# Mutating a nanobody against a GST N-terminal domain-containing protein

The target is a GST N-terminal domain-containing protein from Chloroflexota bacterium.

Target sequence: MALIMYSIPGCGTCARAKREMIAEEIDFEERNININEQWYQEAIKLAVTVPIFIHEDDRVEIGWRGDSGCLFQ

Starting nanobody, numbered sequentially along the chain: QVQLVESGGGLVQAGGSLRLSCAASGNLFNAYTMGWYRQTPGSQRELVATIEVRDGNFAGNTNYVDSVKGRFTISGDNAKNTVYLQMSSLKPEDTAVYYCNLTLTVPSTGRRYLYWGQGTQVTVSS

Here is the predicted structure of the unmutated complex.
């Protein structure tokens, strides 16, 4: 049901997305791909940059409000 | 929603040719990028080729990974919203599952969405 966000510490786009979602009271589940191999394996099947969002309707979104994000592969 | 359907994969001898197709359907806007990626077991998905669509037309801006330059050609058919990958001079190392990809940018918000096909197997025998 919740928005899923794949992220990496040190990615400025990921940090901006988290700050703005928290400020706007958007619920999300963060998945740090640097500390969980299963989440890394999920992310590489989806995109080459973070953040990656999976919406409740299964759409996959990349980047955040004009920012293209950070390469992680 | 956007759906992608790949076809054209199969078994071919080294030196042979195949043409992959990817038909896109759904609410497509005037600008998006389609492409092909490939993946072998145990490896990350590798970009193969991309083509840009502008104003509903395949605009001819293409990009290829070095290992396929001169052998593979990406093209599109505006009327069918279909992209093709013409693969020639195939090598055993081209064996992979090939995935069609589409990156859609919503004009009003700038938000970008990715869509993937289910993949089509290409097997090149020596």
């Amino acid at each position: 049901m919740a928005l899923i966000m794949y992220s990496i510490p040190g990615c400025g786009t990921c940090a901006r997305a988290k700050r703005e979602m928290i400020a706007e009271e958007i619920d999300f589940e963060e998945r740090n791909i640097n500390i969980n191999e299963q989440w890394y394996q999920e992310a590489i099947k989806l995109a080459v940059t973070v953040p990656i969002f999976i919406h409740e309707d299964d759409r996959v979104e990349i980047g955040w409000r004009g920012d293209s994000g950070c390469l992680f592969q | 929603q956007v759906q992608l359907v790949e076809s054209g994969g199969g078994l071919v001898q080294a030196g042979g040719s195949l043409r992959l197709s990817c038909a896109a359907s759904g609410n497509l806007f005037n600008a998006y990028t389609m492409g092909w990626y490939r993946q072998t077991p145990g490896s990350q998905r590798e970009l193969v080729a991309t083509i840009e669509v502008r104003d509903g037309n395949f605009a001819g801006n293409t990009n290829y990974v070095d290992s396929v330059k001169g052998r593979f050609t990406i093209s599109g058919d505006n009327a069918k919203n279909t992209v093709y990958l013409q693969m020639s001079s195939l090598k055993p190392e081209d064996t992979a599952v090939y995935y069609c990809n589409l990156t859609l940018t919503v004009p009003s918000t700038g938000r970008r969405y990715l869509y993937w096909g289910q993949g089509t197997q290409v097997t090149v025998s020596s």

Every structure and outcome here is computed, so all statements about binding are predictions rather than measurements.

## Step 1: R111H and L114Y

Making R111H and L114Y in CDR3 of the starting design brings a large predicted loss. The binder's Arg111 originally forms a salt bridge with target Glu61, while its Leu114 lies against target Ala47 and Ile62 and shares a backbone hydrogen bond with Val60. The variant has no reliable pose. Histidine is short and mostly neutral, and tyrosine may crowd the leucine's site, so either could be responsible. The starting design remains the template, the best design so far, on which each step builds.

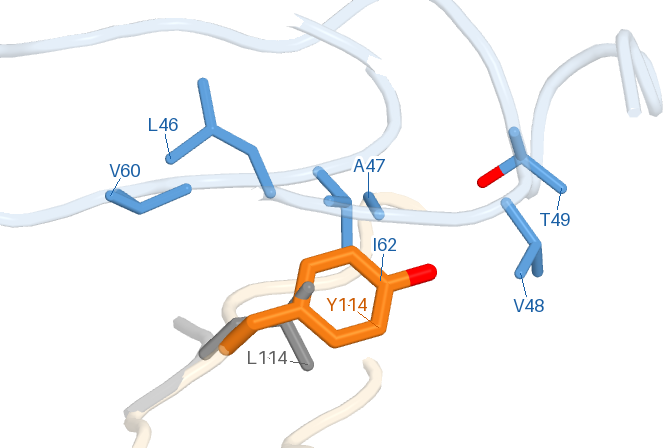
L114Y near target Ala47, Val60 and Ile62, overlaid on the earlier pose, with the old side chain gray, the new one orange and target residues blue. Only one of the repeated predictions is pictured each time, with dashes for its possible hydrogen bonds; some don't hold up in repeat predictions, and the text doesn't count them.

## Step 2: Y113F

Y113F, also in CDR3, yields a predicted gain. Both rings rest against target Arg59 and Glu61, so the hydroxyl appears dispensable, and removing it may lower the cost of burying the ring. The contacts alone do not explain the gain, especially as binder Trp116 stops packing against target Leu46. Phe113 enters the template.

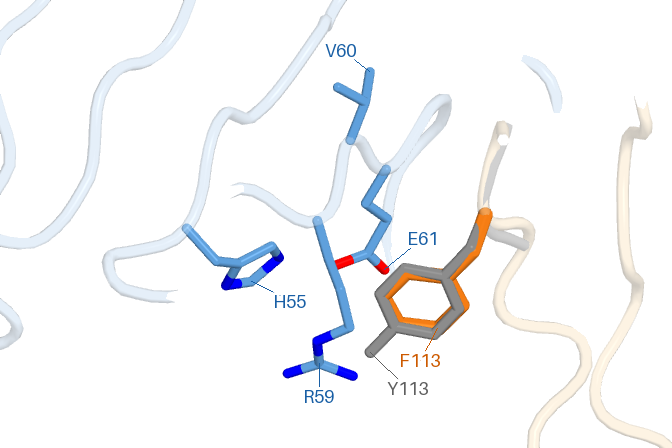
Y113F beside target Arg59 and Glu61.

## Step 3: Y32L, R111K and R112E

The predicted loss from Y32L, R111K and R112E is large, and the nanobody can no longer be placed with confidence. In the template, CDR1's Tyr32 has no consistent contact, Arg111 pairs with target Glu61, and Arg112 meets target Ile62 through packing and a backbone hydrogen bond. Lysine keeps the charge at binder position 111 but changes its geometry, while glutamate at 112 adds a negative charge that Glu61 might repel. These effects cannot be separated.

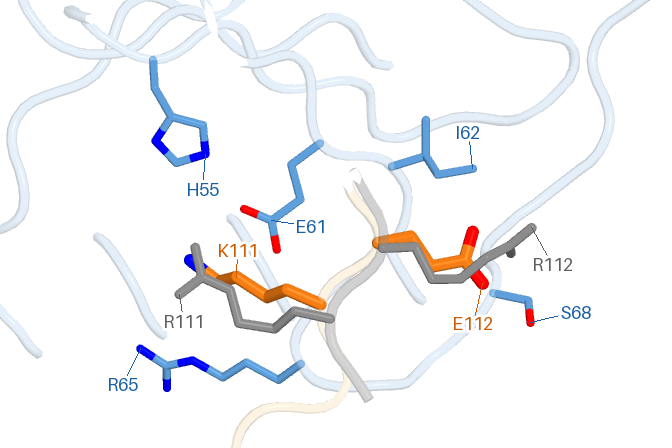
R112E and R111K overlaid on the earlier pose, near target Glu61, Ile62 and Arg65.

## Step 4: R112N and F113L

R112N with F113L also produces a large predicted loss, leaving no dependable pose. Asparagine lacks the long chain that binder Arg112 lays against target Ile62. Leucine is hydrophobic, but it offers no flat face to target Arg59 and Glu61 as Phe113 does. Either change could loosen CDR3 from this strand of the target.

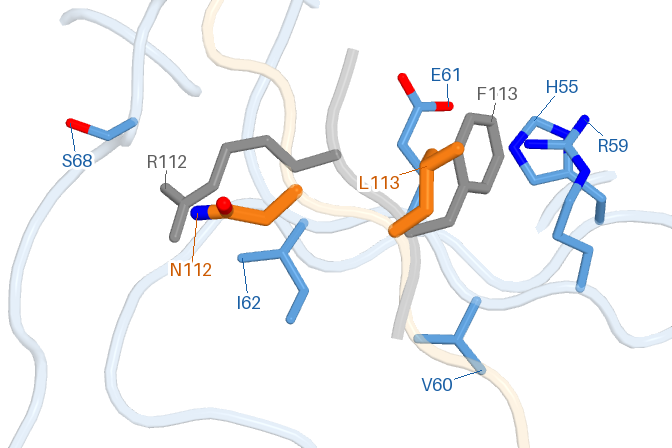
R112N and F113L beside target Arg59, Glu61 and Ile62.

## Step 5: R112K and F113Y

Combining R112K and F113Y gives a predicted loss. Binder Lys112 keeps the backbone hydrogen bond to target Ile62 but gives up the packing, and Tyr113 still covers target Arg59 and Glu61. Because F113Y undoes the gain of step 2, the lysine's share is uncertain. The template keeps Arg112 and Phe113.

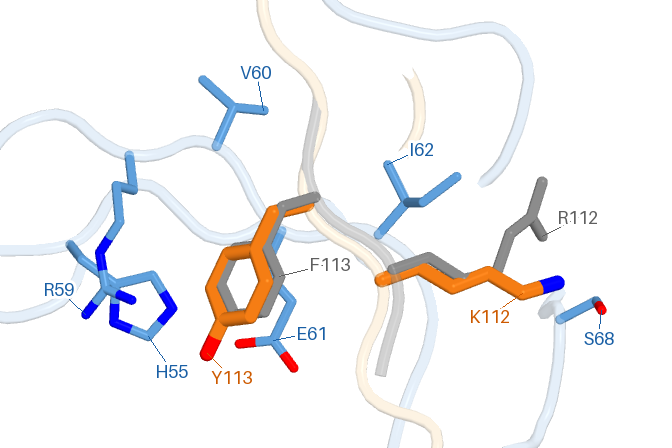
R112K and F113Y beside target Arg59, Glu61 and Ile62.

## Step 6: A31V

With A31V in CDR1, predicted binding is essentially unchanged. Neither alanine nor valine makes lasting contact with the target, so the added hydrophobic bulk presumably has nothing to bury itself against. Ala31 stays.

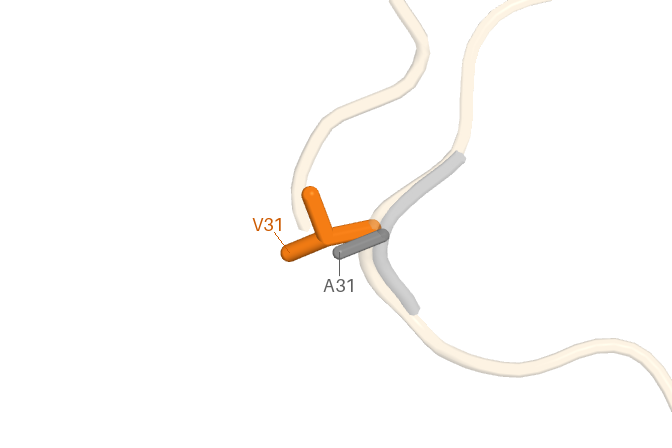
A31V, with no target residue near enough to be drawn.

## Step 7: F113K

F113K alone causes a large predicted loss, and no credible pose remains. The binder gives up the ring that spans target Arg59 and Glu61. Lysine might seem a natural partner for the glutamate, but it would also approach the arginine's positive charge. This site appears to value a broad packing surface over a possible ion pair.

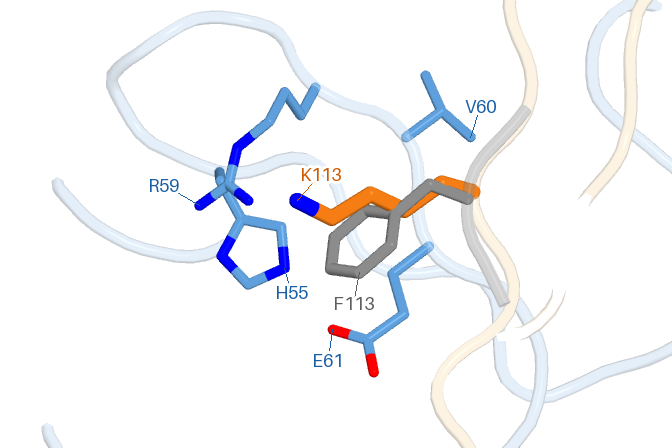
F113K overlaid on the earlier pose, near target Arg59 and Glu61.

## Step 8: T109H, G110D and F113H

Together, the CDR3 mutations T109H, G110D and F113H lead to a large predicted loss. In the template, Thr109 grazes target Arg65 and Gly66, Gly110 grazes Gly66, and Phe113 sits against Arg59 and Glu61. The variant's placement is unreliable. Histidine's smaller, more polar ring may be a poor substitute for phenylalanine, though the other mutations could also disturb the loop.

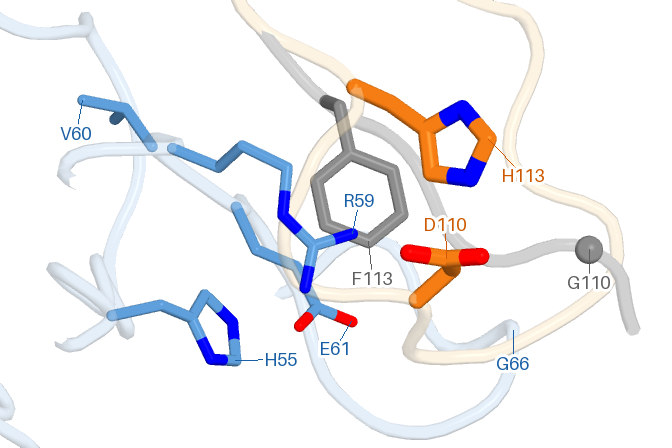
F113H and G110D overlaid on the earlier pose, near target Arg59, Glu61 and Gly66.

## Step 9: F29S, T33S and T103G

F29S and T33S in CDR1, with T103G in CDR3, deliver a large predicted gain. None of these positions holds a stable target contact before or after, yet the pose shifts. Binder Tyr37, in the framework, now packs against target Leu46 and hydrogen bonds to its backbone, and binder Gln44 bonds to the backbone of target Glu42. Binder Leu114 loses contact with target Ala47.

Smaller side chains may let the loops settle differently and bring the framework against the target's helical residues. No single mutation can be credited, and all three join the template.

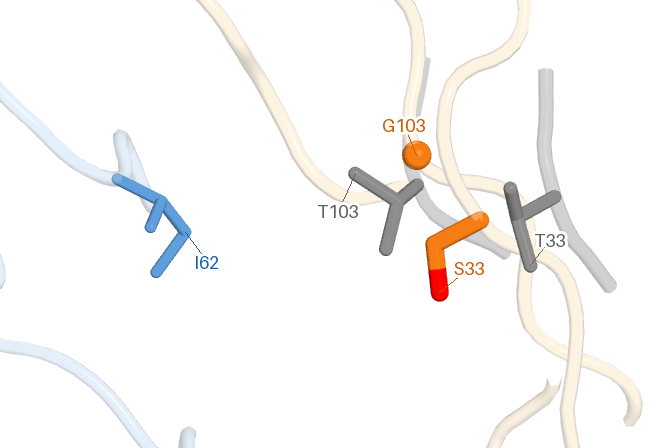
T103G and T33S, shown with target Ile62.

## Step 10: R111H, R112N and F113E

A large predicted loss follows R111H, R112N and F113E, with no trustworthy pose. In the new template, Arg111 packs and pairs with target Glu61, despite lying near the like charge of target Arg59. Arg112 bonds to the Ile62 backbone, and Phe113 covers Arg59 and Glu61. The mutations probably remove both salt bridge and ring packing, while placing an acid beside Glu61.

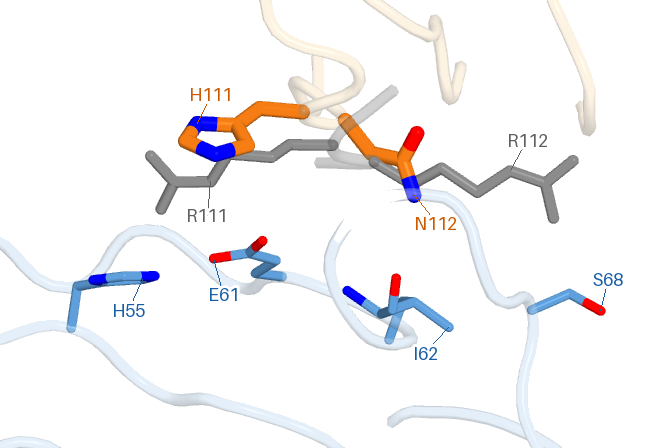
R112N and R111H overlaid on the earlier pose, near target Glu61 and Ile62.

## Step 11: R112Y

On its own, R112Y results in a large predicted loss and an unresolved pose. Binder Arg112's only steady contact is now its backbone hydrogen bond to target Ile62, which tyrosine could in principle also make. The contacts therefore leave the loss unexplained. Arginine's charge or long, flexible chain may help position the loop.

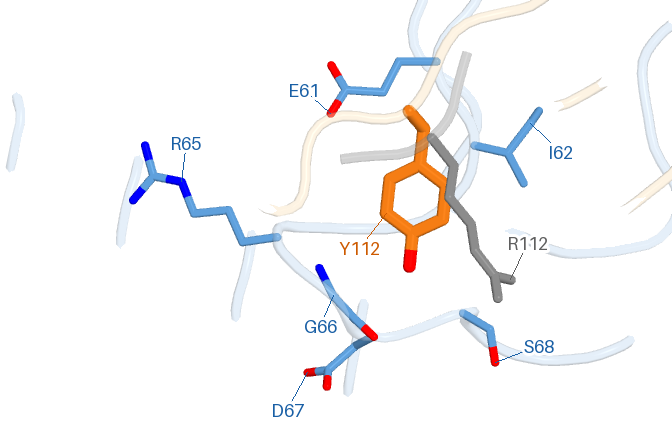
R112Y overlaid on the earlier pose, near target Glu61, Ile62 and Gly66.

## Step 12: R112H and F113H

For R112H with F113H, the predicted loss is again large. Here the nanobody adopts a different pose: His112 lies against target Lys45 and Leu46, and His113 only brushes Lys45. These residues abandon the backbone bond to Ile62 and the packing on Arg59 and Glu61, and their new contacts apparently do not compensate.

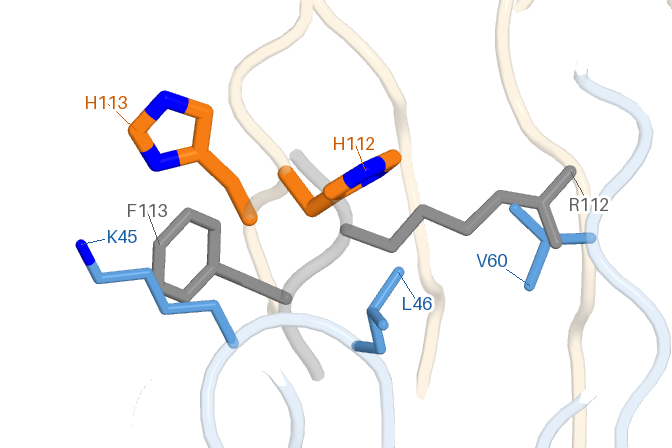
R112H and F113H near target Lys45, Leu46 and Val60, with the old binder overlaid on the new pose.

## Step 13: Y32F and G110Q

Y32F and G110Q make for a predicted gain. Binder Tyr32 only skims target Ile62, whereas Phe32 packs against it, a good match of nonpolar side chains. Meanwhile Gln110 gives up Gly110's backbone hydrogen bond to target Gly66 and retains only a glancing contact. The ring is the likelier source of the gain, though this step cannot isolate it. Both mutations enter the template.

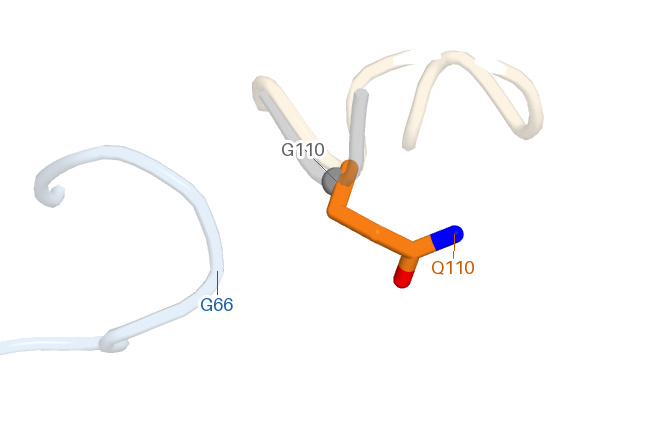
G110Q beside target Gly66.

## Step 14: R112T

R112T incurs a large predicted loss, with no convincing pose. Binder Arg112 again contributes a backbone hydrogen bond to target Ile62. Threonine generally suits extended backbones, yet this short, branched residue fares as badly as bulky tyrosine. That supports a role for arginine's length or charge that the contacts do not reveal.

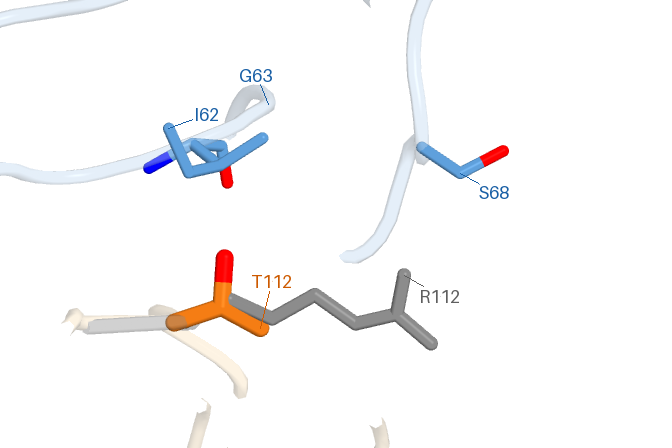
R112T near target Ile62, Gly63 and Ser68.

## Step 15: Q110N, F113K and L114V

Introducing Q110N, F113K and L114V causes a large predicted loss and leaves the pose uncertain. Binder Gln110 has little contact to lose, but Phe113 covers target Arg59 and Glu61, and Leu114 packs against Val60 and Ile62 while bonding to the Val60 backbone. Valine may be too short for that patch. However, F113K alone gave a large predicted loss in step 7 and could suffice here.

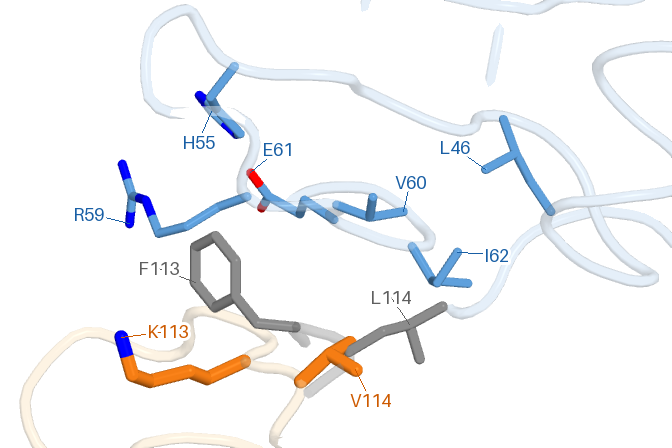
L114V and F113K overlaid on the earlier pose, near target Arg59, Val60, Glu61 and Ile62.

## Step 16: Q110G

Reverting with Q110G leaves predicted binding about level. Binder Gly110 recovers the backbone hydrogen bond to target Gly66, which glutamine only grazes, so that bond seems to add little overall. Since this variant keeps Phe32 and matches the template, Y32F probably accounts for the gain in step 13. The template retains Gln110.

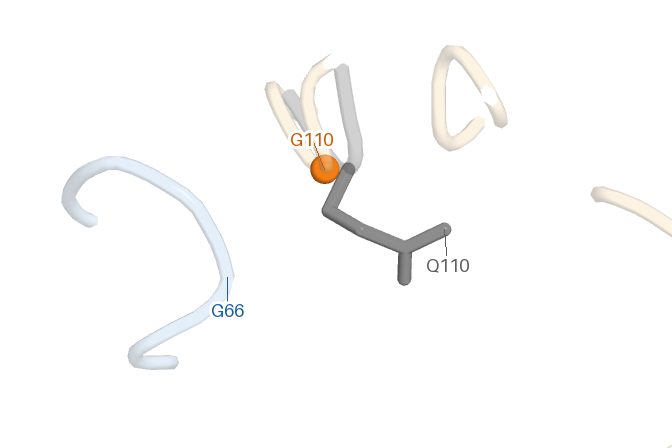
Q110G beside target Gly66.

## The best design

The design from step 13 is the best overall, with a confidently modelled interface and a large predicted gain over the start. It carries F29S, Y32F, T33S, T103G, G110Q and Y113F.

Final sequence: QVQLVESGGGLVQAGGSLRLSCAASGNLSNAFSMGWYRQTPGSQRELVATIEVRDGNFAGNTNYVDSVKGRFTISGDNAKNTVYLQMSSLKPEDTAVYYCNLGLTVPSTQRRFLYWGQGTQVTVSS

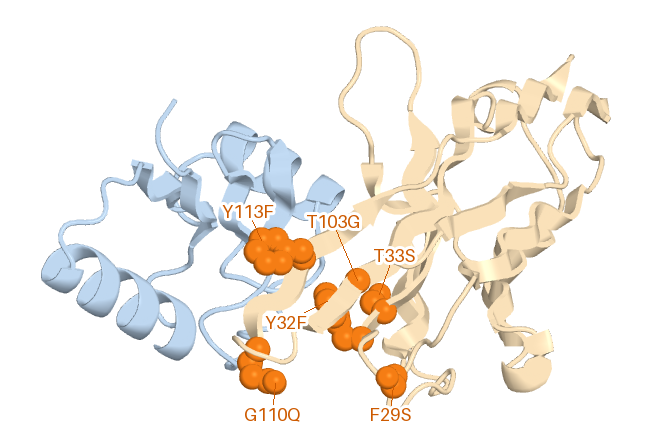
The whole final complex, with the target pale blue, the binder pale orange and side chains that differ from the start as orange spheres.

## What this target wants from a binder

The predictions favor a CDR3 that pairs with the target strand from Arg59 to Ile62, using backbone hydrogen bonds from binder positions 112 and 114. They favor arginine at 111 for the salt bridge to Glu61, arginine at 112, phenylalanine at 113 across Arg59 and Glu61, and leucine at 114 against Val60 and Ile62. The evidence at 111 and 114 is weaker, because neither was mutated alone.

Around this core, the preferred model places binder Phe32 against target Ile62 and Trp116 against Val60. The framework supplies a second patch: Tyr37 and Gln44 bond to the backbones of target Leu46 and Glu42, while binder Glu46, Leu47 and Asn63 meet target Lys45, Ala47 and Val48, respectively. Small residues at binder positions 29, 33 and 103 are favored as a group. Position 31 accepts alanine or valine, and 110 accepts glycine or glutamine.

Above all, the predictions argue against replacing Arg112, even though its steady contact is through the backbone, and against trading the six-membered ring at 113 for a charged or smaller side chain.